Nanobody replacements against a DUF6966 protein

The target is a DUF6966 domain-containing protein from Alteromonadales: MFDDMLSEMIELLKKSGNEHWTNWFQIAYDFNQSGKASESYRKVLGAYGGMGSFNDVFWNLPETEFARLEYLKGEIWNYAKANV

The starting binder is a nanobody: QVQLQESGGGLVQAGGSLRLSCAASGQTLSTYTVGWFRQAPGKEREFVALIRWDGSTTYYADSVQGRFTISRDNAETTVYLQMNSLKPEDTAVYYCAARERGSEGRGTSEIYWGQGTQVTVSS

This is the structural model for those sequences.
């Protein structure tokens, strides 16, 4: 579910070479795996606001994987927002 | 809605240069991150370069690093892709894309795509 979506998005971020966001979401994933769900949701949501946010970029990925990452990005936000 | 139009494509010999332009109808791109993508025949569209809305941050695909430069004009109405040292493998339809700078309250932002401009590099 949420952790599966995070794991898949992290792999796509790694493939795209985006080290900053890879590390960001790895921390959110680790919170989730440690039973710190609220901390995970807050960490996730922190990526989507402000200047230089997760919404300000394009992915160095082929179109199919680019589209998948964009889908996961939206779904991960939806889940975190609903449960935070 | 942002409507984007590319221009500047054409036929060029290997080693040559072209400058592509991406413009939005009736508005600036000052609050948009703009990217260039390309699609060669029979292949998926792939990332080429981006310039962030703040103008100071650029990223390039490895295959074009050092040969291509993305920039904005001073009025921030046009984004350019300067393509130097062109190779036959650069042959593709080139698309520009724009997405609004990030804001709170959204999990994603719309990506607006241009119609594409053909670049053909002959050996």
């Amino acid at each position: 579910m949420f952790d599966d979506m995070l794991s898949e998005m992290i792999e796509l971020l790694k493939k795209s070479g985006n080290e900053h966001w890879t590390n960001w979401f790895q921390i959110a994933y680790d919170f989730n795996q440690s039973g710190k769900a609220s901390e995970s949701y807050r960490k996730v949501l922190g990526a989507y606001g402000g200047m230089g946010s997760f919404n300000d970029v394009f992915w160095n990925l082929p179109e199919t994987e680019f589209a998948r990452l964009e889908y996961l990005k939206g779904e991960i936000w939806n889940y975190a927002k609903a449960n935070v | 809605q942002v409507q984007l139009q590319e221009s500047g494509g054409g036929l060029v010999q290997a080693g040559g240069s072209l400058r592509l332009s991406c413009a939005a109808s009736g508005q600036t791109l000052s609050t948009y991150t703009v990217g260039w993508f390309r699609q060669a025949p029979g292949k998926e569209r792939e990332f080429v370069a981006l310039i962030r809305w703040d103008g100071s941050t650029t990223y390039y695909a490895d295959s074009v690093q050092g040969r291509f430069t993305i920039s904005r004009d001073n009025a921030e109405t046009t984004v350019y892709l300067q393509m130097n040292s062109l190779k036959p493998e650069d042959t593709a339809v080139y698309y520009c894309a724009a997405r609004e700078r990030g804001s709170e309250g959204r999990g994603t932002s719309e990506i607006y795509w241009g119609q594409g401009t053909q670049v053909t590099v002959s050996s």

The site covers a target loop, Tyr48 to Pro62, and helical residues from Glu63 to Trp77. Binder Phe37, Phe47, Leu50, Ala97 and Ile111 gather around target Phe58, while the binding loops, CDR1 to CDR3, hydrogen-bond to the target near Asp56. Numbering is sequential along each chain, with no antibody scheme, and every replacement is in the binder. The structures and outcomes are model predictions, so experiments might show something different.

1. Does T33S with R106Q strengthen, weaken or preserve binding? Binder Thr33 rests against target Asp56 and Phe58 and bonds to the Asp56 backbone; binder Arg106 bonds through its backbone to target Asn55. The pair weakens it, by this estimate. Both hydrogen bonds survive, but Ser33 loses the packing. The missing methyl may be responsible, though neither replacement is tested alone.

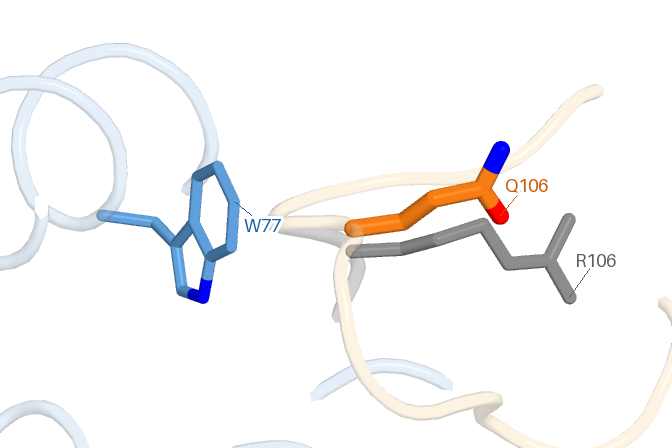
R106Q beside target Trp77, with the old side chain gray, the new one orange and the target blue. Dashes in these pictures mark polar contacts in a single prediction; the text counts only contacts that most of the models share.

2. Is G107F with I111V an upgrade or a downgrade? In CDR3, Gly107 grazes target Tyr48, Asn55, Lys73, Gly74 and Trp77, and Ile111 meets target Phe58 and Phe66. The prediction is a large downgrade. Phe107 presses against the same neighbours except Asn55, Val111 loses Phe66, and binder Thr33 and Thr108 also give up contacts. The bulky ring may displace the loop.

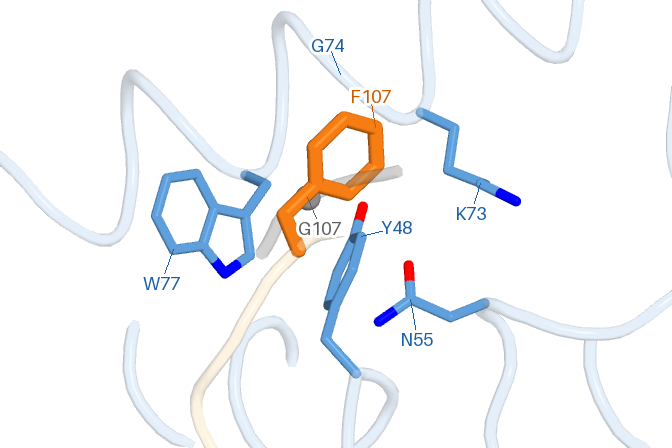
G107F among target Tyr48, Asn55, Lys73, Gly74 and Trp77.

3. Should S109P, at a CDR3 serine that brushes target Asn55, leave binding intact or change it? Predicted binding stays intact. Proline settles against Asn55 while binder Thr108 loses its hydrogen bond to target Glu70, perhaps an even trade. The starting design remains the running best.

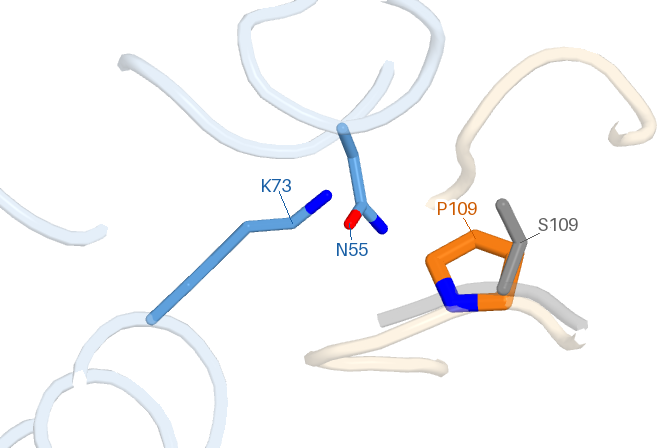
S109P near target Asn55 and Lys73.

4. Does L50F, at a CDR2 leucine lying against target Phe58, outperform the running best? It does in the model, and is kept. Phe50 reaches target Val57 as well as Phe58. The larger ring probably covers this hydrophobic patch more fully, although binder Trp53 loses contact with target Met51.

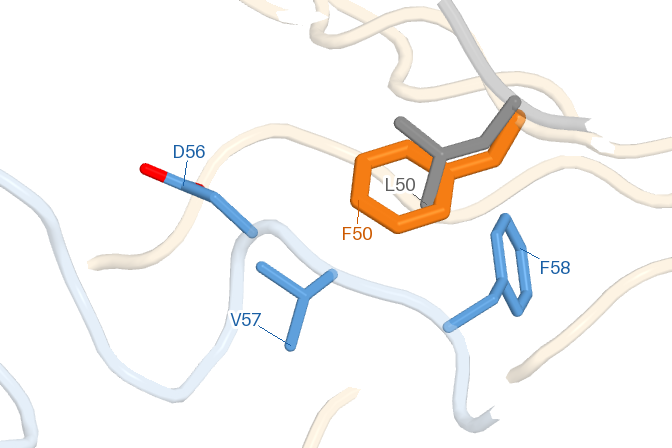
L50F with target Asp56, Val57 and Phe58.

5. Does G105T, at a CDR3 glycine skimming target Trp77, strengthen, weaken or preserve binding? It preserves predicted binding and is not kept. Threonine adds little against Trp77. Binder Ser103 gains a hydrogen bond and Thr33 loses one, changes that may cancel.

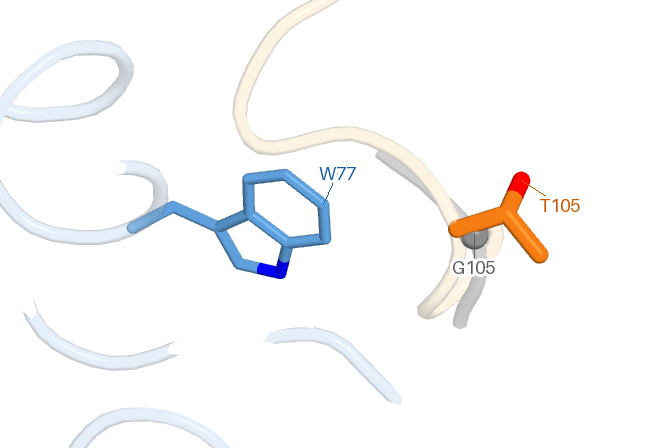
G105T beside target Trp77.

6. Is G102D, where the CDR3 backbone bonds to target Asp56, an upgrade or a downgrade? It is a predicted upgrade and carries forward. Asp102 keeps that bond and adds hydrogen bonds to target Ser53, Asn55 and the backbones of Gly49 and Gly50. Binder Arg52, Trp53 and Arg99 gain contacts too. The short carboxylate seems well placed to accept hydrogen bonds from this glycine-rich loop.

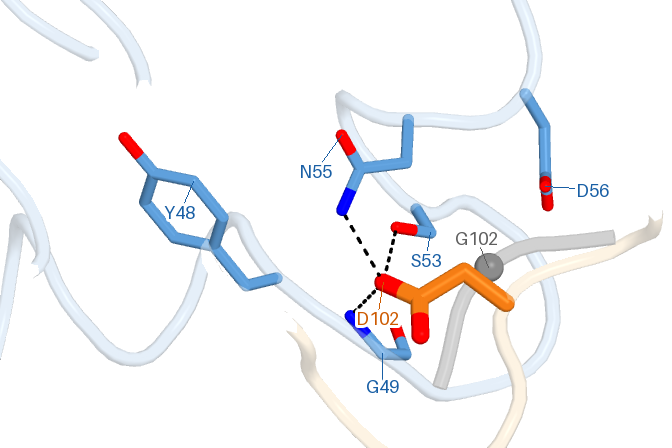
G102D among target Gly49, Ser53, Asn55 and Asp56.

7. Should D102G with R106S leave binding intact or change it? Asp102 holds the target loop, and the Arg106 backbone bonds to target Asn55. Predicted binding changes for the worse. Ser106 retains its bond, but Gly102 keeps only the one to target Asp56. Reversing round 6 is the likely cost.

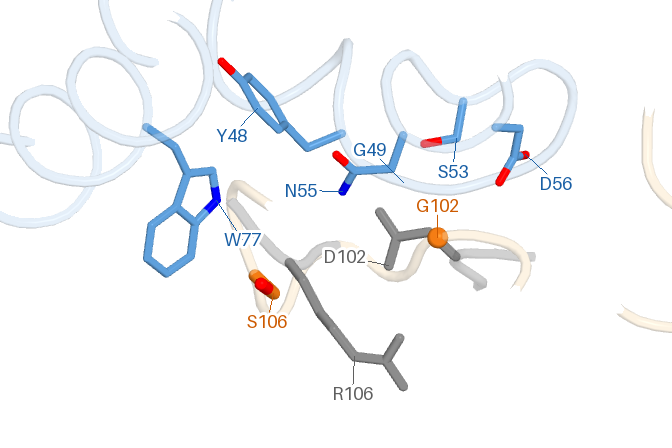
D102G and R106S with target Gly49, Ser53, Asn55, Asp56 and Trp77.

8. Does V34I with S109T outperform the running best? Binder Val34 has only glancing contact with target Phe58, as does binder Ser109 with target Asn55. No, the prediction is on par, and neither is kept. Thr109 fits against Asn55 while Ile34 stays peripheral, for no clear net benefit.

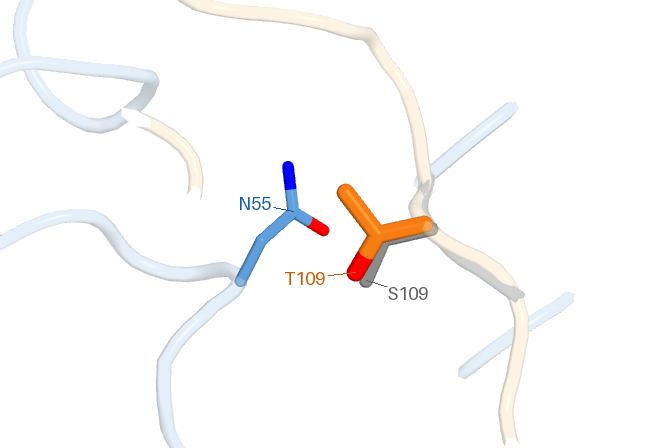
S109T beside target Asn55.

9. Does R52L strengthen, weaken or preserve binding? In CDR2, Arg52 forms a salt bridge with target Asp56 and bonds to the target Met51 backbone. It preserves it, by this estimate. Leucine packs against Asp56, which may offset the lost polar contacts. Arg52 stays.

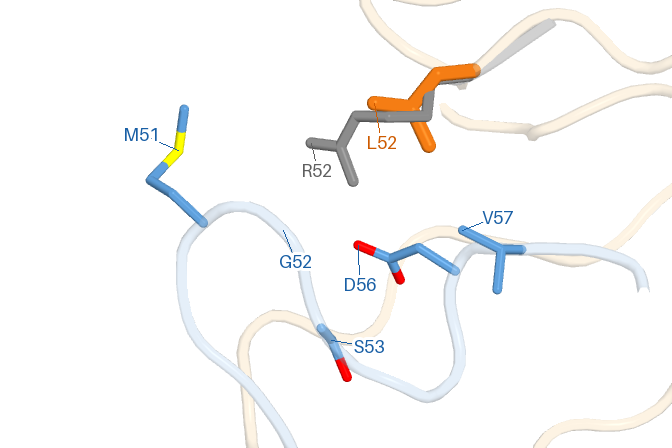
R52L near target Met51, Gly52 and Asp56.

10. Is Y59S with S109T an upgrade or a downgrade? Tyr59 in CDR2 has no lasting target contact, and binder Ser109 just reaches target Asn55. The pair is a predicted upgrade, and both are kept. Thr109 lies against Asn55, Ser59 makes no steady contact, and binder Thr33 loses its hydrogen bond. The same threonine packing brings no net gain in round 8, so the contacts do not explain this result.

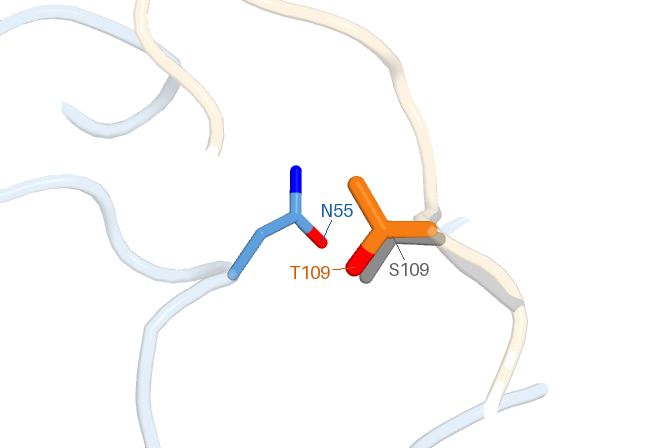
S109T with target Asn55.

11. Should D102S, at the aspartate bonded along the target loop, leave binding intact or change it? The model changes it for the worse. Serine keeps contact with target Asn55 and Asp56 but loses Gly49, Gly50 and Ser53. Backbone bonds from binder Ser103 and Gly105 also vanish, suggesting that aspartate positions its neighbours.

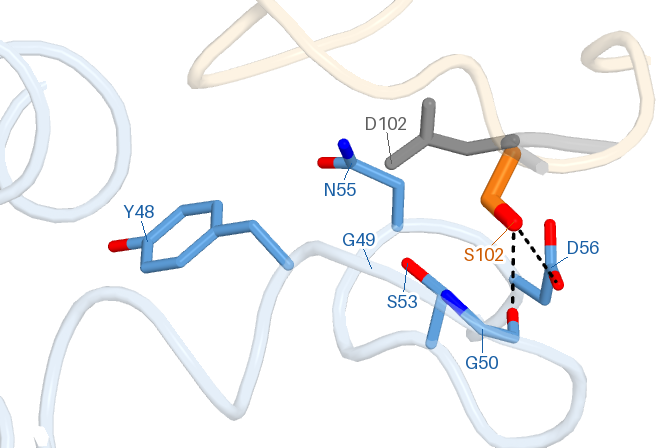
D102S among target Gly49, Gly50, Ser53, Asn55 and Asp56.

12. Does S103K, where the CDR3 backbone pairs with that of target Gly50, outperform the running best? No, computed performance is level, and Ser103 stays. Lysine keeps the bond, probably because it needs no particular side chain.

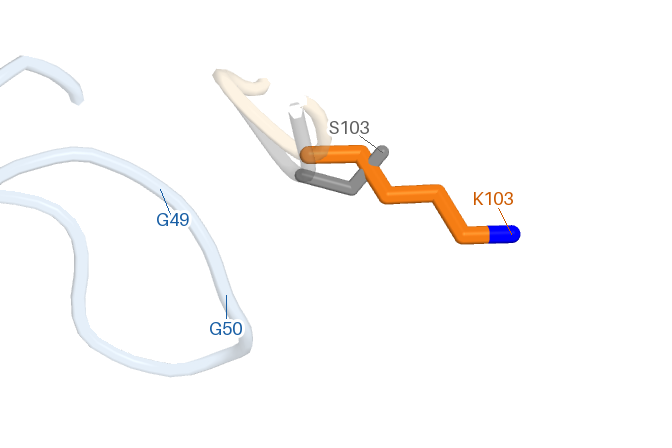
S103K beside target Gly49 and Gly50.

13. Does D102A with R106S strengthen, weaken or preserve binding? Asp102 bonds across the target loop, and the Arg106 backbone to target Asn55. The pair weakens predicted binding. Ser106 keeps its bond, while Ala102 retains only packing with target Asn55 and a backbone bond to Asp56. The resemblance to round 11 points to the missing carboxylate.

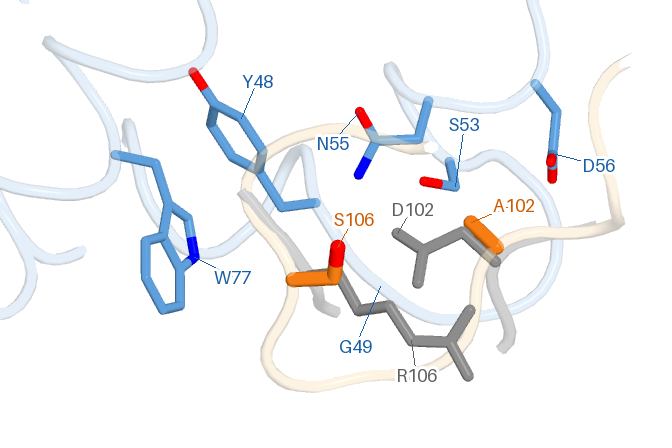
D102A and R106S near target Gly49, Ser53, Asn55, Asp56 and Trp77.

14. Is I111V alone, at the isoleucine touching target Phe58 and Phe66, an upgrade or a downgrade? Neither; it is a predicted sideways move and is not kept. The shorter valine loses Phe66 but holds Phe58. This makes G107F the likelier cause of the large drop in round 2, although the surrounding design now differs.

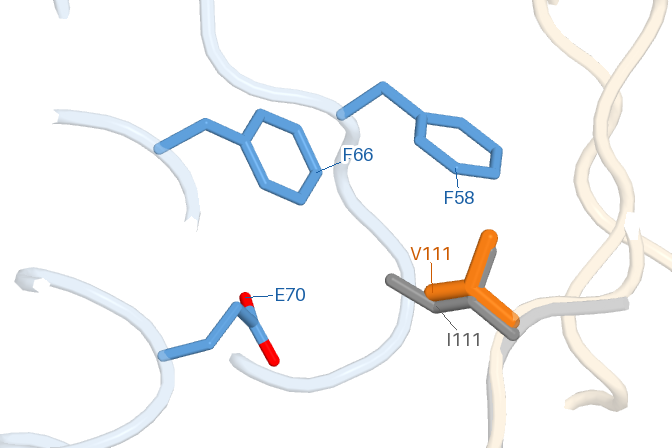
I111V with target Phe58, Phe66 and Glu70.

15. Should R52W, at the arginine linked to target Met51 and Asp56, leave binding intact or change it? Modelled binding changes for the worse. Tryptophan meets target Gly52 and bonds to the Asp56 backbone, but binder Trp53 loses its bond to Asp56, and binder Asp102 its bonds to target Gly49 and Gly50. Since leucine is tolerated, bulk is a likelier problem than lost charge.

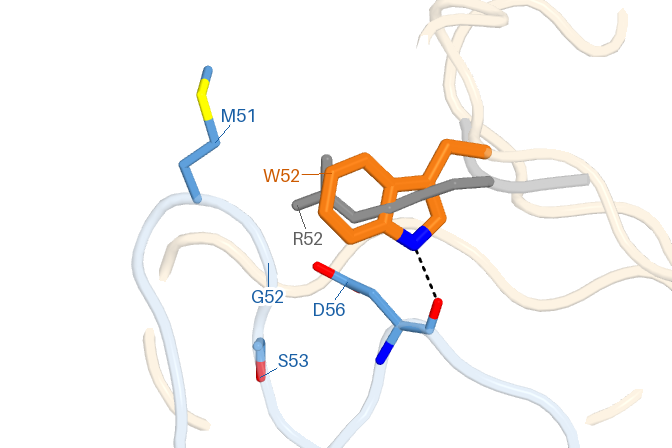
R52W among target Met51, Gly52, Ser53 and Asp56.

16. Does G35A, at a CDR1 glycine on the fringe of target Phe58, outperform the running best? No, it is predicted to be on par, and Gly35 stays. The added methyl touches Phe58, but may offer little to a ring already well surrounded.

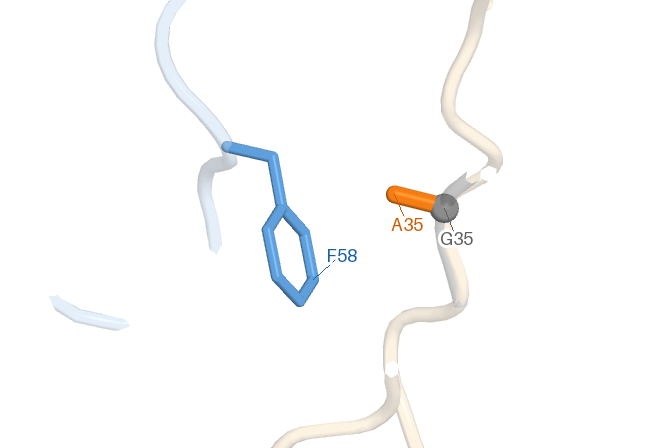
G35A beside target Phe58.

17. Does R52V with D102T strengthen, weaken or preserve binding? Binder Arg52 engages target Met51 and Asp56, and binder Asp102 bonds along the same loop. The pair weakens it, by this estimate. Val52 scarcely reaches Asp56, while Thr102 bonds to target Ser53 and Asp56 but misses Gly49 and Gly50. This fits a preference for aspartate, though either replacement could contribute.

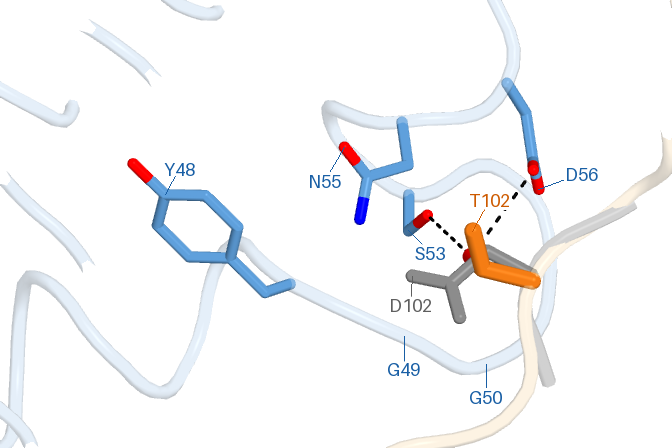
D102T with target Gly49, Gly50, Ser53, Asn55 and Asp56.

18. Is R99I an upgrade or a downgrade? In CDR3, Arg99 bonds to the backbones of target Asn55 and Val57, lies against Phe58 and forms a salt bridge with Glu70, close to the like charge of Lys73. It is a predicted downgrade. Isoleucine keeps only the Phe58 contact. Arginine's polar links apparently outweigh both the nearby repulsion and the new hydrogen bonds from binder Thr109.

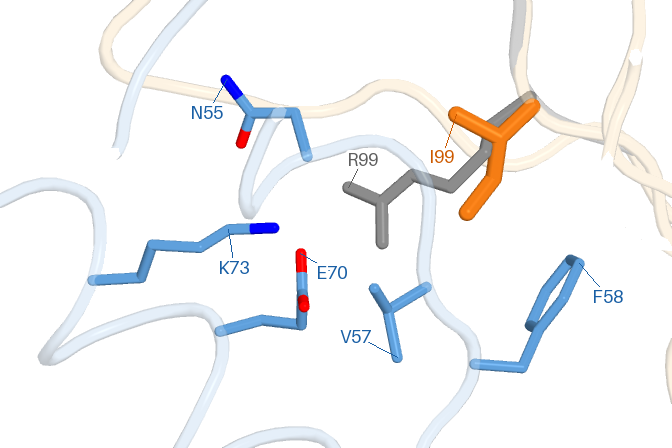
R99I among target Asn55, Val57, Phe58, Glu70 and Lys73.

19. Should R106M, where the CDR3 backbone bonds to target Asn55, leave binding intact or change it? Predicted binding remains intact, and Arg106 stays. The bond persists with methionine, as with glutamine and serine, suggesting that this position works mainly through its backbone.

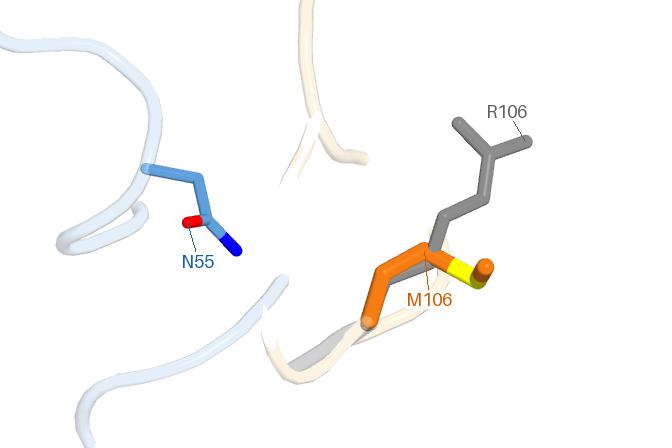
R106M beside target Asn55.

The overall best design carries L50F, Y59S, G102D and S109T. It has a confidently modelled interface and is predicted to bind far better than the start: QVQLQESGGGLVQAGGSLRLSCAASGQTLSTYTVGWFRQAPGKEREFVAFIRWDGSTTSYADSVQGRFTISRDNAETTVYLQMNSLKPEDTAVYYCAARERDSEGRGTTEIYWGQGTQVTVSS

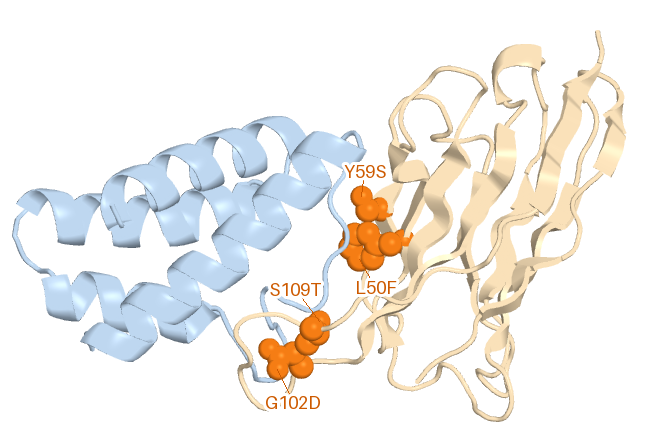
The final complex, with the target pale blue, the binder pale orange and the side chains that differ from the start as orange spheres.

The predictions favor a hydrophobic cradle for target Phe58, built from binder Phe37, Phe47, Phe50, Ala97 and Ile111, with Thr33 alongside. Phenylalanine does better than leucine at position 50, while valine suffices at 111.

They also favor polar anchors: binder Asp102 for the target loop from Gly49 to Asp56, and binder Arg99 for the target backbone and Glu70. Binder positions 103 and 106 bond through their backbones and tolerate other side chains, and position 52 accepts arginine or leucine.

The predictions argue against trading binder Asp102 for a small neutral residue, putting isoleucine at 99 or tryptophan at 52 and, less certainly, placing a large ring at 107.